# Side-chain replacements in an antibody Fv against anthranilate phosphoribosyltransferase

A largely helical surface that mixes methionines and branched hydrocarbon side chains with lysines and carboxylates poses an awkward problem: a binder has to cover the greasy parts without stripping water from charges it cannot satisfy. Here the surface belonged to anthranilate phosphoribosyltransferase from Campylobacterota, and the binder was an antibody Fv.

Target: MNTDDKELLKQVTLLGIMKKKPDETLNDVMVMLVDTGMYSMKEAKQIFKELKADKYLVDGCLTLKGITEAKAAEAMFKQG

Starting design: VH: QITLKESGPTLVKPTQTLTLTCTVSGFSLESPNVHWIRQPPGKALEWLGVITDFGFSAYNAAFMSRLTITKDNSKNQVVLTMNNMDPVDTATYYCARKELGKRAFFYWGQGTLVTVSS VL: DIQMTQSPSSLSASVGDRVTITCKASQDVDKYLAWYQQKPGKAPKLLIYDATSRHTGVPDRFSGSGYGTDFTFTISSLQPEDIATYFCQQGRHFPATFGQGTKLEIK

Folding the sequences together gives this model.
């Protein structure tokens, strides 16, 4: 996975986490994203690890940084 | 009990835009993602794209410039729009779903044949 | 995109015969290989996923094997209702890609 692809996938991941339903876990979101075919499970786990290390996620919740990036991703993808 | 049903026109003229609707009914807790896949007569299936339940769409690069997949949550419907249709786009169009964590398509609609002809 | 090459493109066999179809991926797809049955005018029906796992309700005469790039689908004792086209699909790499199919006929 090159750097540009990884940044896109991080944005998609943050958006998925922000839109997570109350009865879903973060793992449920991860598996749903893998099921798009855009990620392997290994890639998805690595992305979650990096999002946590970069403080987009803390204690399983989006930070202000995470929410800001997720909203930017939503605006970019709304043409779907 | 997962059901998927494609609906839309069966005949489209070249250059026109195709719009197909996939109606999803019943319950499924495995994978909410809806995929579109087509099959030209006598040829292999071609994966077109996918939409998540939160509205993110991803596309096969071969179709990306003219393909849009959207979701109408109020009607449990997913809409495929494909611009600038050509006779080579004649195919049976399916919507399909996976089970969560599995990489195969477990659930298929019956398909709808779209013929692109003058 | 990952190319999926099936062999043979068609075959004819008798009831009770063992039938073998192969599928080769242009790159490693791990275990993420599925087999489908498709009858004329019908949607594909999933038979095997993850190379070897039978989907619910699929008779045990259908089996799959392989890993990586080389995969085999087997019908241990052909039945009249098995007339169909069979094809593989890889799910490891984006986008998902499908083999062109093997048309199976009964002699």
């Amino acid at each position: 996975m090159n750097t540009d692809d990884k940044e896109l996938l991080k944005q998609v991941t943050l958006l998925g986490i922000m839109k997570k339903k109350p009865d879903e876990t973060l793992n449920d979101v991860m598996v749903m994203l893998v099921d798009t075919g855009m990620y392997s499970m290994k890639e998805a786990k690595q992305i979650f690890k990096e999002l946590k290390a970069d403080k987009y996620l803390v204690d399983g919740c989006l930070t202000l940084k995470g929410i800001t990036e997720a909203k930017a991703a939503e605006a970019m993808f709304k043409q779907g | 009990q997962i059901t998927l049903k494609e609906s839309g026109p069966t005949l489209v003229k070249p250059t026109q835009t195709l719009t197909l609707t996939c109606t999803v009914s019943g319950f499924s807790l495995e994978s909410p993602n809806v995929h579109w896949i087509r099959q030209p007569p006598g040829k292999a299936l071609e994966w077109l794209g996918v939409i998540t339940d939160f509205g993110f769409s991803a596309y096969n690069a071969a179709f990306m410039s003219r393909l849009t997949i959207t979701k109408d949550n109020s009607k449990n419907q997913v809409v495929l729009t494909m611009n600038n249709m050509d006779p080579v786009d004649t195919a049976t169009y399916y919507c399909a779903r996976k089970e969560l964590g599995k990489r195969a398509f477990f659930y298929w609609g019956q398909g709808t044949l779209v013929t692109v002809s003058s | 995109d990952i190319q999926m090459t099936q062999s043979p493109s068609s075959l004819s066999a008798s009831v009770g015969d063992r039938v073998t179809i192969t599928c080769k991926a242009s790159q490693d797809v791990d275990k993420y290989l599925a087999w489908y049955q498709q009858k004329p005018g019908k949607a594909p029906k999933l038979l095997i996923y993850d190379a070897t796992s039978r989907h619910t309700g699929v008779p045990d005469r259908f089996s799959g094997s392989g890993y990586g790039t080389d995969f085999t689908f087997t019908i241990s004792s052909l039945q009249p209702e098995d007339i169909a086209t069979y094809f593989c699909q890889q799910g490891r790499h984006f986008p998902a890609t499908f083999g062109q199919g093997t048309k199976l006929e009964i002699k």

Numbering runs sequentially along each chain. All structures and binding outcomes below were computed, and none was measured.

## Trial 1: heavy D53E

Heavy D53E was predicted to bind far worse than the starting design. In CDR-H2, heavy Asp53 had formed a salt bridge with target Lys21 while lying close to the like charge of target Glu24. The glutamate variant could not be placed reliably. Since the charge was unchanged, the extra methylene was the likely problem, and aspartate stayed.

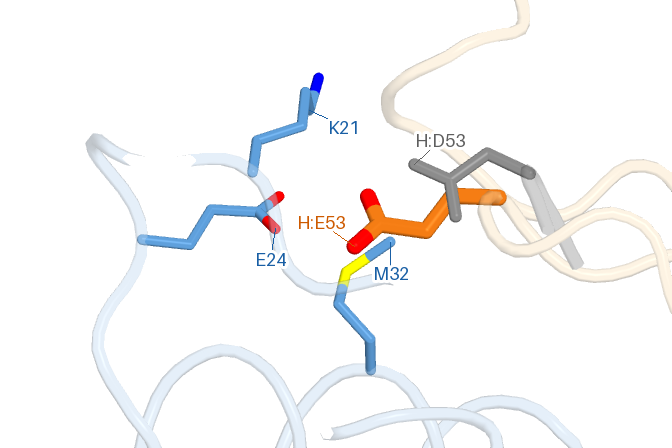
Heavy D53E near target Lys21, Glu24 and Met32, with the old side chain gray, the new one orange and target residues blue. The close-ups each come from a single predicted structure, whose polar contacts are dashed; the text counts only contacts that most of the models share.

## Trial 2: heavy G101L

Heavy G101L, in CDR-H3, outperformed the starting design in silico and was carried forward. Glycine had offered only a backbone hydrogen bond to target Asp35. Leucine kept that bond and also lay against target Val31 and Met41, so the gain plausibly came from covering more nonpolar surface.

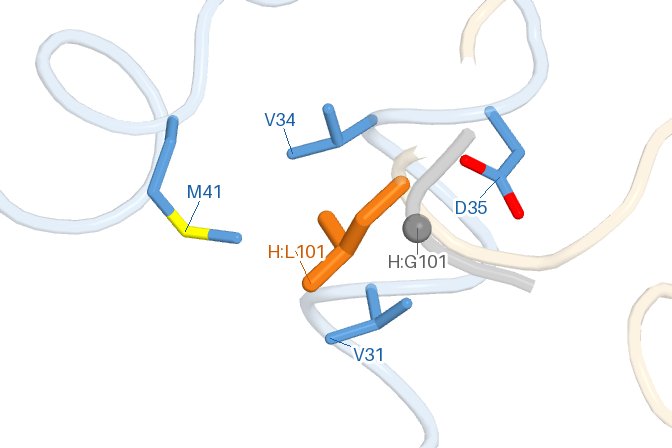
Heavy G101L with target Val31, Val34, Asp35 and Met41.

## Trial 3: light F94L

With light F94L, the Fv was predicted to bind much worse than the best design so far. Light Phe94, in CDR-L3, had rested on target Gly37 and Met38. Leucine still reached both, but heavy Ala58 lost contact with target Met38, and heavy Leu101 with target Met41. The flat ring may have helped seat the wider interface, and it was retained.

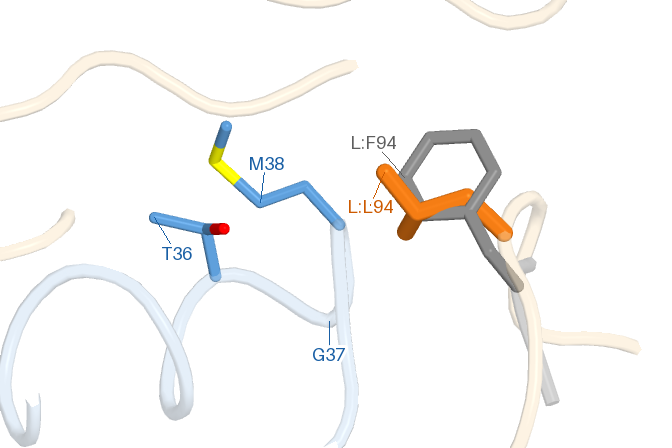
Light F94L beside target Thr36, Gly37 and Met38.

## Trial 4: heavy P32Y

The CDR-H1 replacement heavy P32Y was predicted to bind better and joined heavy G101L. Proline had packed against target Met32, whereas tyrosine only grazed it. Elsewhere, heavy Glu30 gained packing and a backbone hydrogen bond with target Lys21, and heavy Asn33 picked up packing against target Met32. In exchange, heavy Ser31 lost a hydrogen bond to target Asp35, and heavy Phe54 and Leu101 drew away from target Met32 and Met41, respectively. Removing proline's backbone constraint may have let the loop settle more favorably.

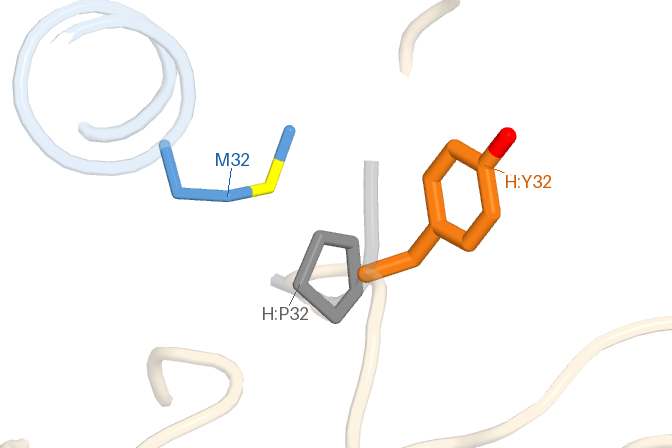
Heavy P32Y next to target Met32.

## Trial 5: heavy T52H

Heavy T52H underperformed badly in silico and was dropped. Heavy Thr52, in CDR-H2, had made only glancing contact with target Thr36, and histidine left the model without a dependable complex. That sparse contact does not explain the loss, though there may have been no room for a ring.

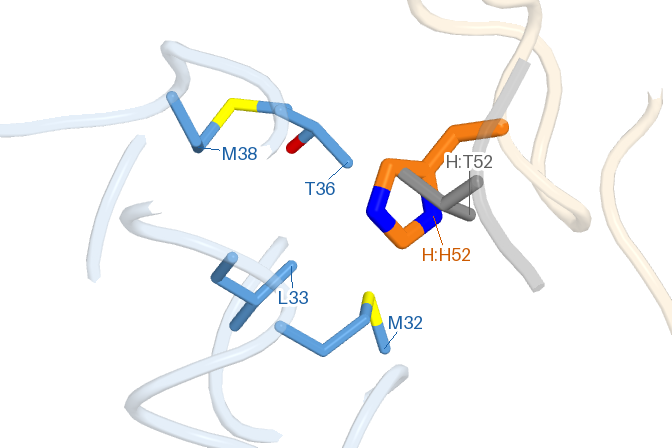
Heavy T52H among target Met32, Leu33, Thr36 and Met38.

## Trial 6: heavy F56W

Enlarging a CDR-H2 aromatic through heavy F56W gave a variant predicted to bind far worse. Heavy Phe56 had nestled against target Val12, Met38 and Phe77, while the tryptophan variant found no convincing placement. This hydrophobic patch probably suited a phenyl ring better than the broader indole. Phenylalanine remained.

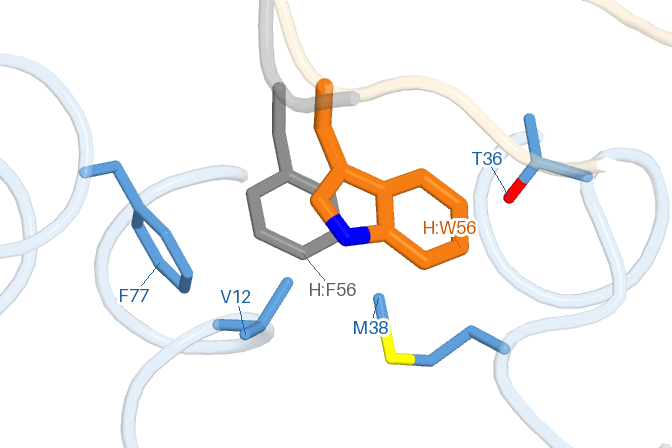
Heavy F56W with target Val12, Thr36, Met38 and Phe77.

## Trial 7: heavy E30T

Heavy E30T outperformed the best design so far in silico and was kept. In CDR-H1, glutamate had packed against target Lys21 and made a backbone hydrogen bond to it, without forming a salt bridge. Threonine preserved the packing and offered a side-chain hydrogen bond. A short hydroxyl group apparently met this lysine better than a long, flexible acid did.

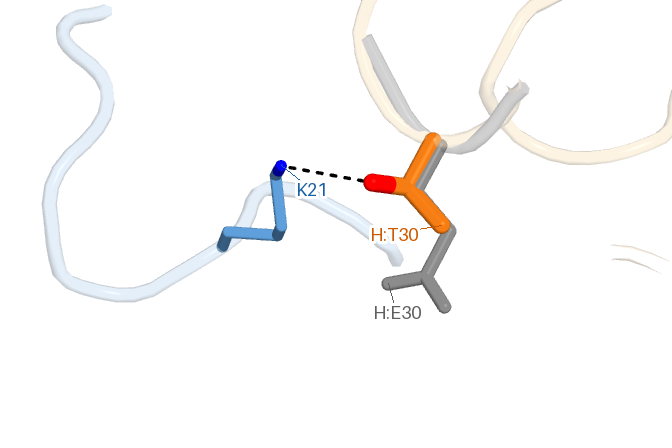
Heavy E30T beside target Lys21.

## Trial 8: heavy N33V

The heavy N33V variant was predicted to bind much worse and was set aside. Heavy Asn33, in CDR-H1, had hydrogen-bonded to target Asp35 and the backbone of target Met32, packing against both residues. Valine gave no trustworthy structure of the complex, and its side chain's inability to make those bonds is the simplest explanation.

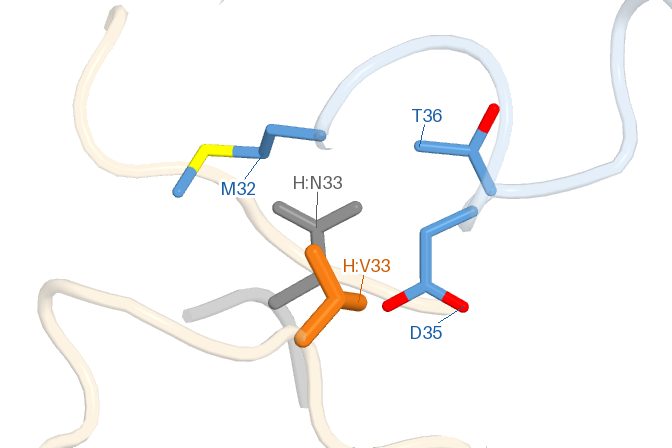
Heavy N33V near target Met32, Asp35 and Thr36.

## Trial 9: heavy F54T

In silico, heavy F54T underperformed by a wide margin. From CDR-H2, heavy Phe54 had contacted target Val12, Leu15, Gly16, Lys19 and Leu33. A glycine in a helix can leave a hollow for a ring, and threonine was probably too small to fill it. The variant's binding mode was uncertain, and it was discarded.

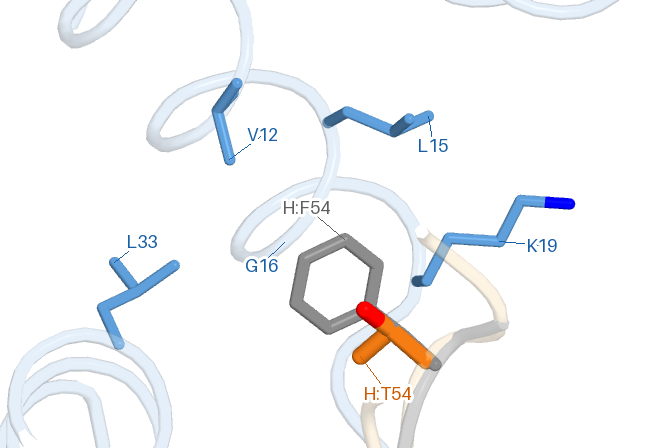
Heavy F54T laid onto the earlier design's pose, with target Val12, Leu15, Gly16, Lys19 and Leu33.

## Trial 10: heavy F54N

Heavy F54N was also predicted to bind far worse, again without a reliable complex. Asparagine put a small polar amide in place of the ring that had covered the target helix around Gly16. Together with threonine, it suggested a need for nonpolar bulk, and heavy Phe54 stayed.

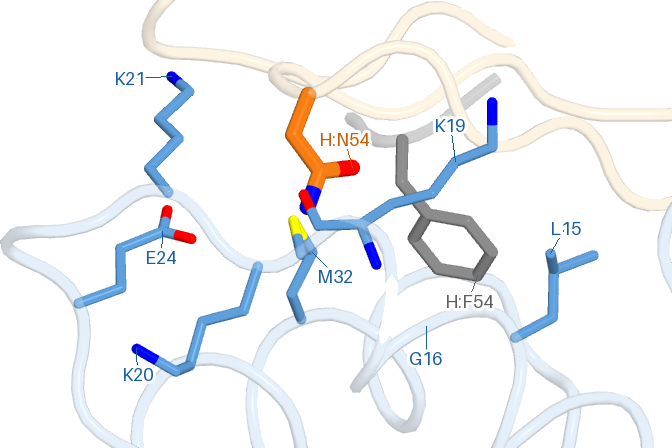
Heavy F54N with target Leu15, Gly16, Lys19, Lys20, Lys21, Glu24 and Met32.

## Trial 11: light F94Y

Light F94Y greatly underperformed in silico and was not kept. Tyrosine added only a hydroxyl to the ring that had lain on target Gly37 and Met38, yet the Fv could no longer be positioned with confidence. Taken with the leucine result, this implied a close fit to the shape of an unsubstituted phenyl ring.

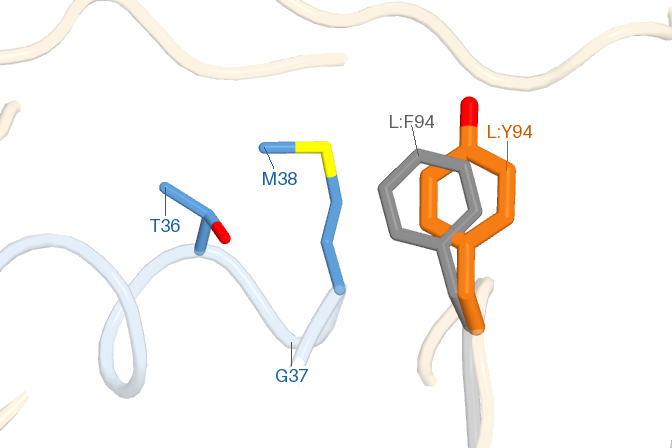
Light F94Y superposed on the earlier design's pose, beside target Thr36, Gly37 and Met38.

## Trial 12: heavy V50G

Stripped of a side chain by heavy V50G, the Fv was predicted to bind far worse. Heavy Val50, in CDR-H2, had leaned on target Thr36, and the glycine variant yielded no credible arrangement. Glycine may have left a cavity or loosened the loop's base. Valine was retained.

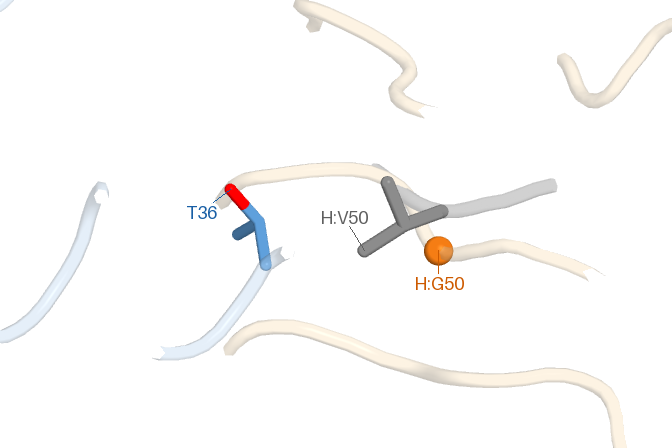
Heavy V50G next to target Thr36.

## Trial 13: heavy D53S

Heavy D53S sharply underperformed the best design so far in silico, so aspartate stayed again. By then heavy Asp53 had no salt bridge to target Lys21, but it touched target Met32 and remained near target Glu24. Serine removed the like-charge pairing and scarcely reached Met32. Heavy Asn33 also lost its packing there, while heavy Leu100 gained contact with target Val31 and Met32. With glutamate also disfavored, aspartate's particular combination of length and charge seemed to matter.

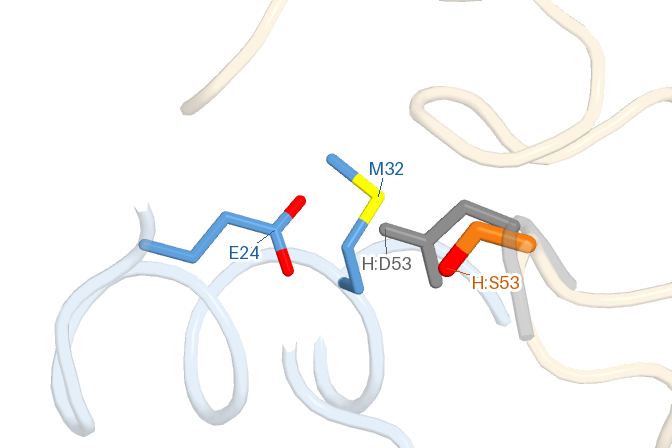
Heavy D53S near target Glu24 and Met32.

## Trial 14: heavy K98Q

Heavy K98Q, in CDR-H3, was predicted to bind much worse and was rejected. Like lysine, glutamine packed against target Asp35 and hydrogen-bonded to its backbone. Around it, heavy Leu100 gained contact with target Val31 and Met32, and heavy Leu101 regained its backbone bond to Asp35. However, heavy Thr30 lost packing against target Lys21, and heavy Asn33 lost its Met32 packing and Asp35 hydrogen bond. A positive charge near the target's aspartate may have held this polar network together.

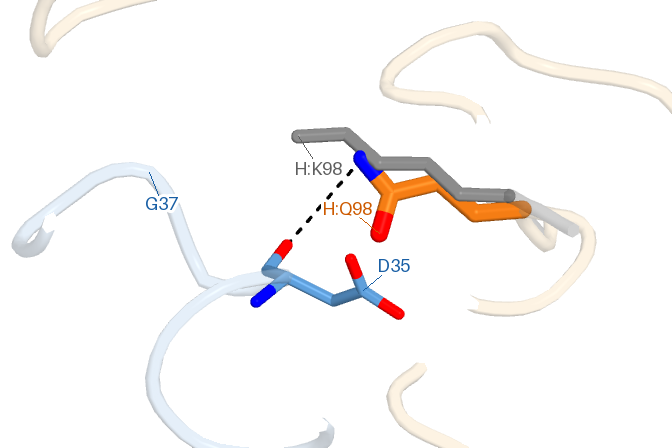
Heavy K98Q with target Asp35 and Gly37.

## Trial 15: heavy S31E

The variant carrying heavy S31E underperformed severely in silico and went no further. Heavy Ser31, in CDR-H1, had hydrogen-bonded to target Lys21. Glutamate could in principle have paired with that lysine, but no well-defined complex emerged. It may have been too long, or repelled by target Glu24.

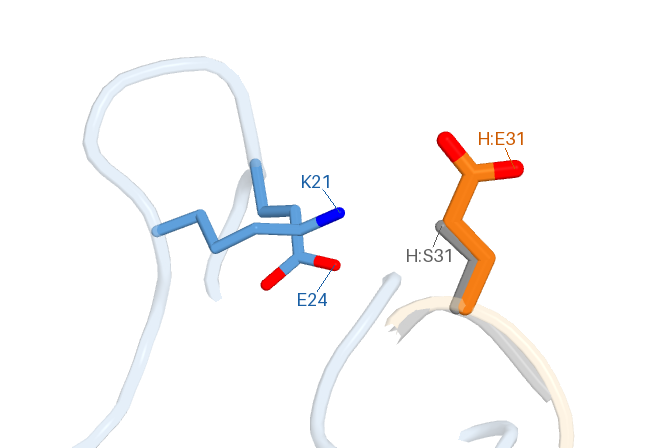
Heavy S31E overlaid on the earlier design's pose, with target Lys21 and Glu24.

## Trial 16: heavy R103M

With heavy R103M, the Fv was predicted to bind better, and the replacement was kept. In CDR-H3, arginine had merely brushed target Val34, Tyr39, Ser40 and Met41. Methionine settled against Val34, plausibly trading a poorly used charge for a useful hydrophobic contact.

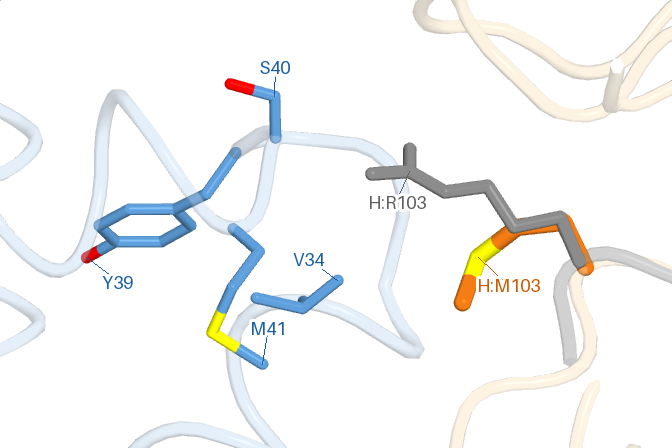
Heavy R103M among target Val34, Tyr39, Ser40 and Met41.

## Heavy E30T+P32Y+G101L+R103M

The best design overall carried heavy E30T+P32Y+G101L+R103M with an unchanged light chain. It was predicted to bind far better than the start, and its interface was modelled with confidence.

Final design: VH: QITLKESGPTLVKPTQTLTLTCTVSGFSLTSYNVHWIRQPPGKALEWLGVITDFGFSAYNAAFMSRLTITKDNSKNQVVLTMNNMDPVDTATYYCARKELLKMAFFYWGQGTLVTVSS VL: DIQMTQSPSSLSASVGDRVTITCKASQDVDKYLAWYQQKPGKAPKLLIYDATSRHTGVPDRFSGSGYGTDFTFTISSLQPEDIATYFCQQGRHFPATFGQGTKLEIK

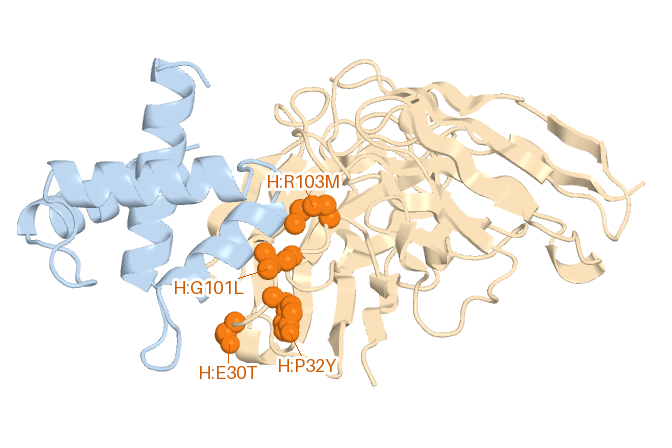
The final complex, with the target pale blue, the binder pale orange and side chains that differ from the start as orange spheres.

## What this target wants from a binder

The predictions favored phenyl rings on the target's nonpolar patches: heavy Phe54 against Leu15, Gly16, Lys19 and Leu33, heavy Phe56 against Val12, Met38 and Phe77, and light Phe94 over Gly37 and Met38. Around them, hydrophobic side chains were preferred, with heavy Val50, Leu101 and Met103 meeting target Thr36, Val31 and Val34, respectively.

The favored polar contacts centered on target Asp35, engaged by heavy Asn33, His35 (never varied) and the positively charged Lys98, and on target Lys21, met by the short hydroxyl side chains of heavy Thr30 and Ser31. Aspartate was preferred at heavy position 53 despite a nearby like charge, and tyrosine over proline at heavy position 32 despite little direct contact.

The predictions argued against resizing the phenyl rings or making them more polar, removing the side chain of heavy Val50, and putting bulkier residues at heavy positions 31, 52 or 53. They also disfavored giving up the amide of heavy Asn33 or the charges of heavy Asp53 and Lys98. The predicted gains came in CDR-H1 and CDR-H3, at positions where the original residue had made only modest use of the neighboring surface.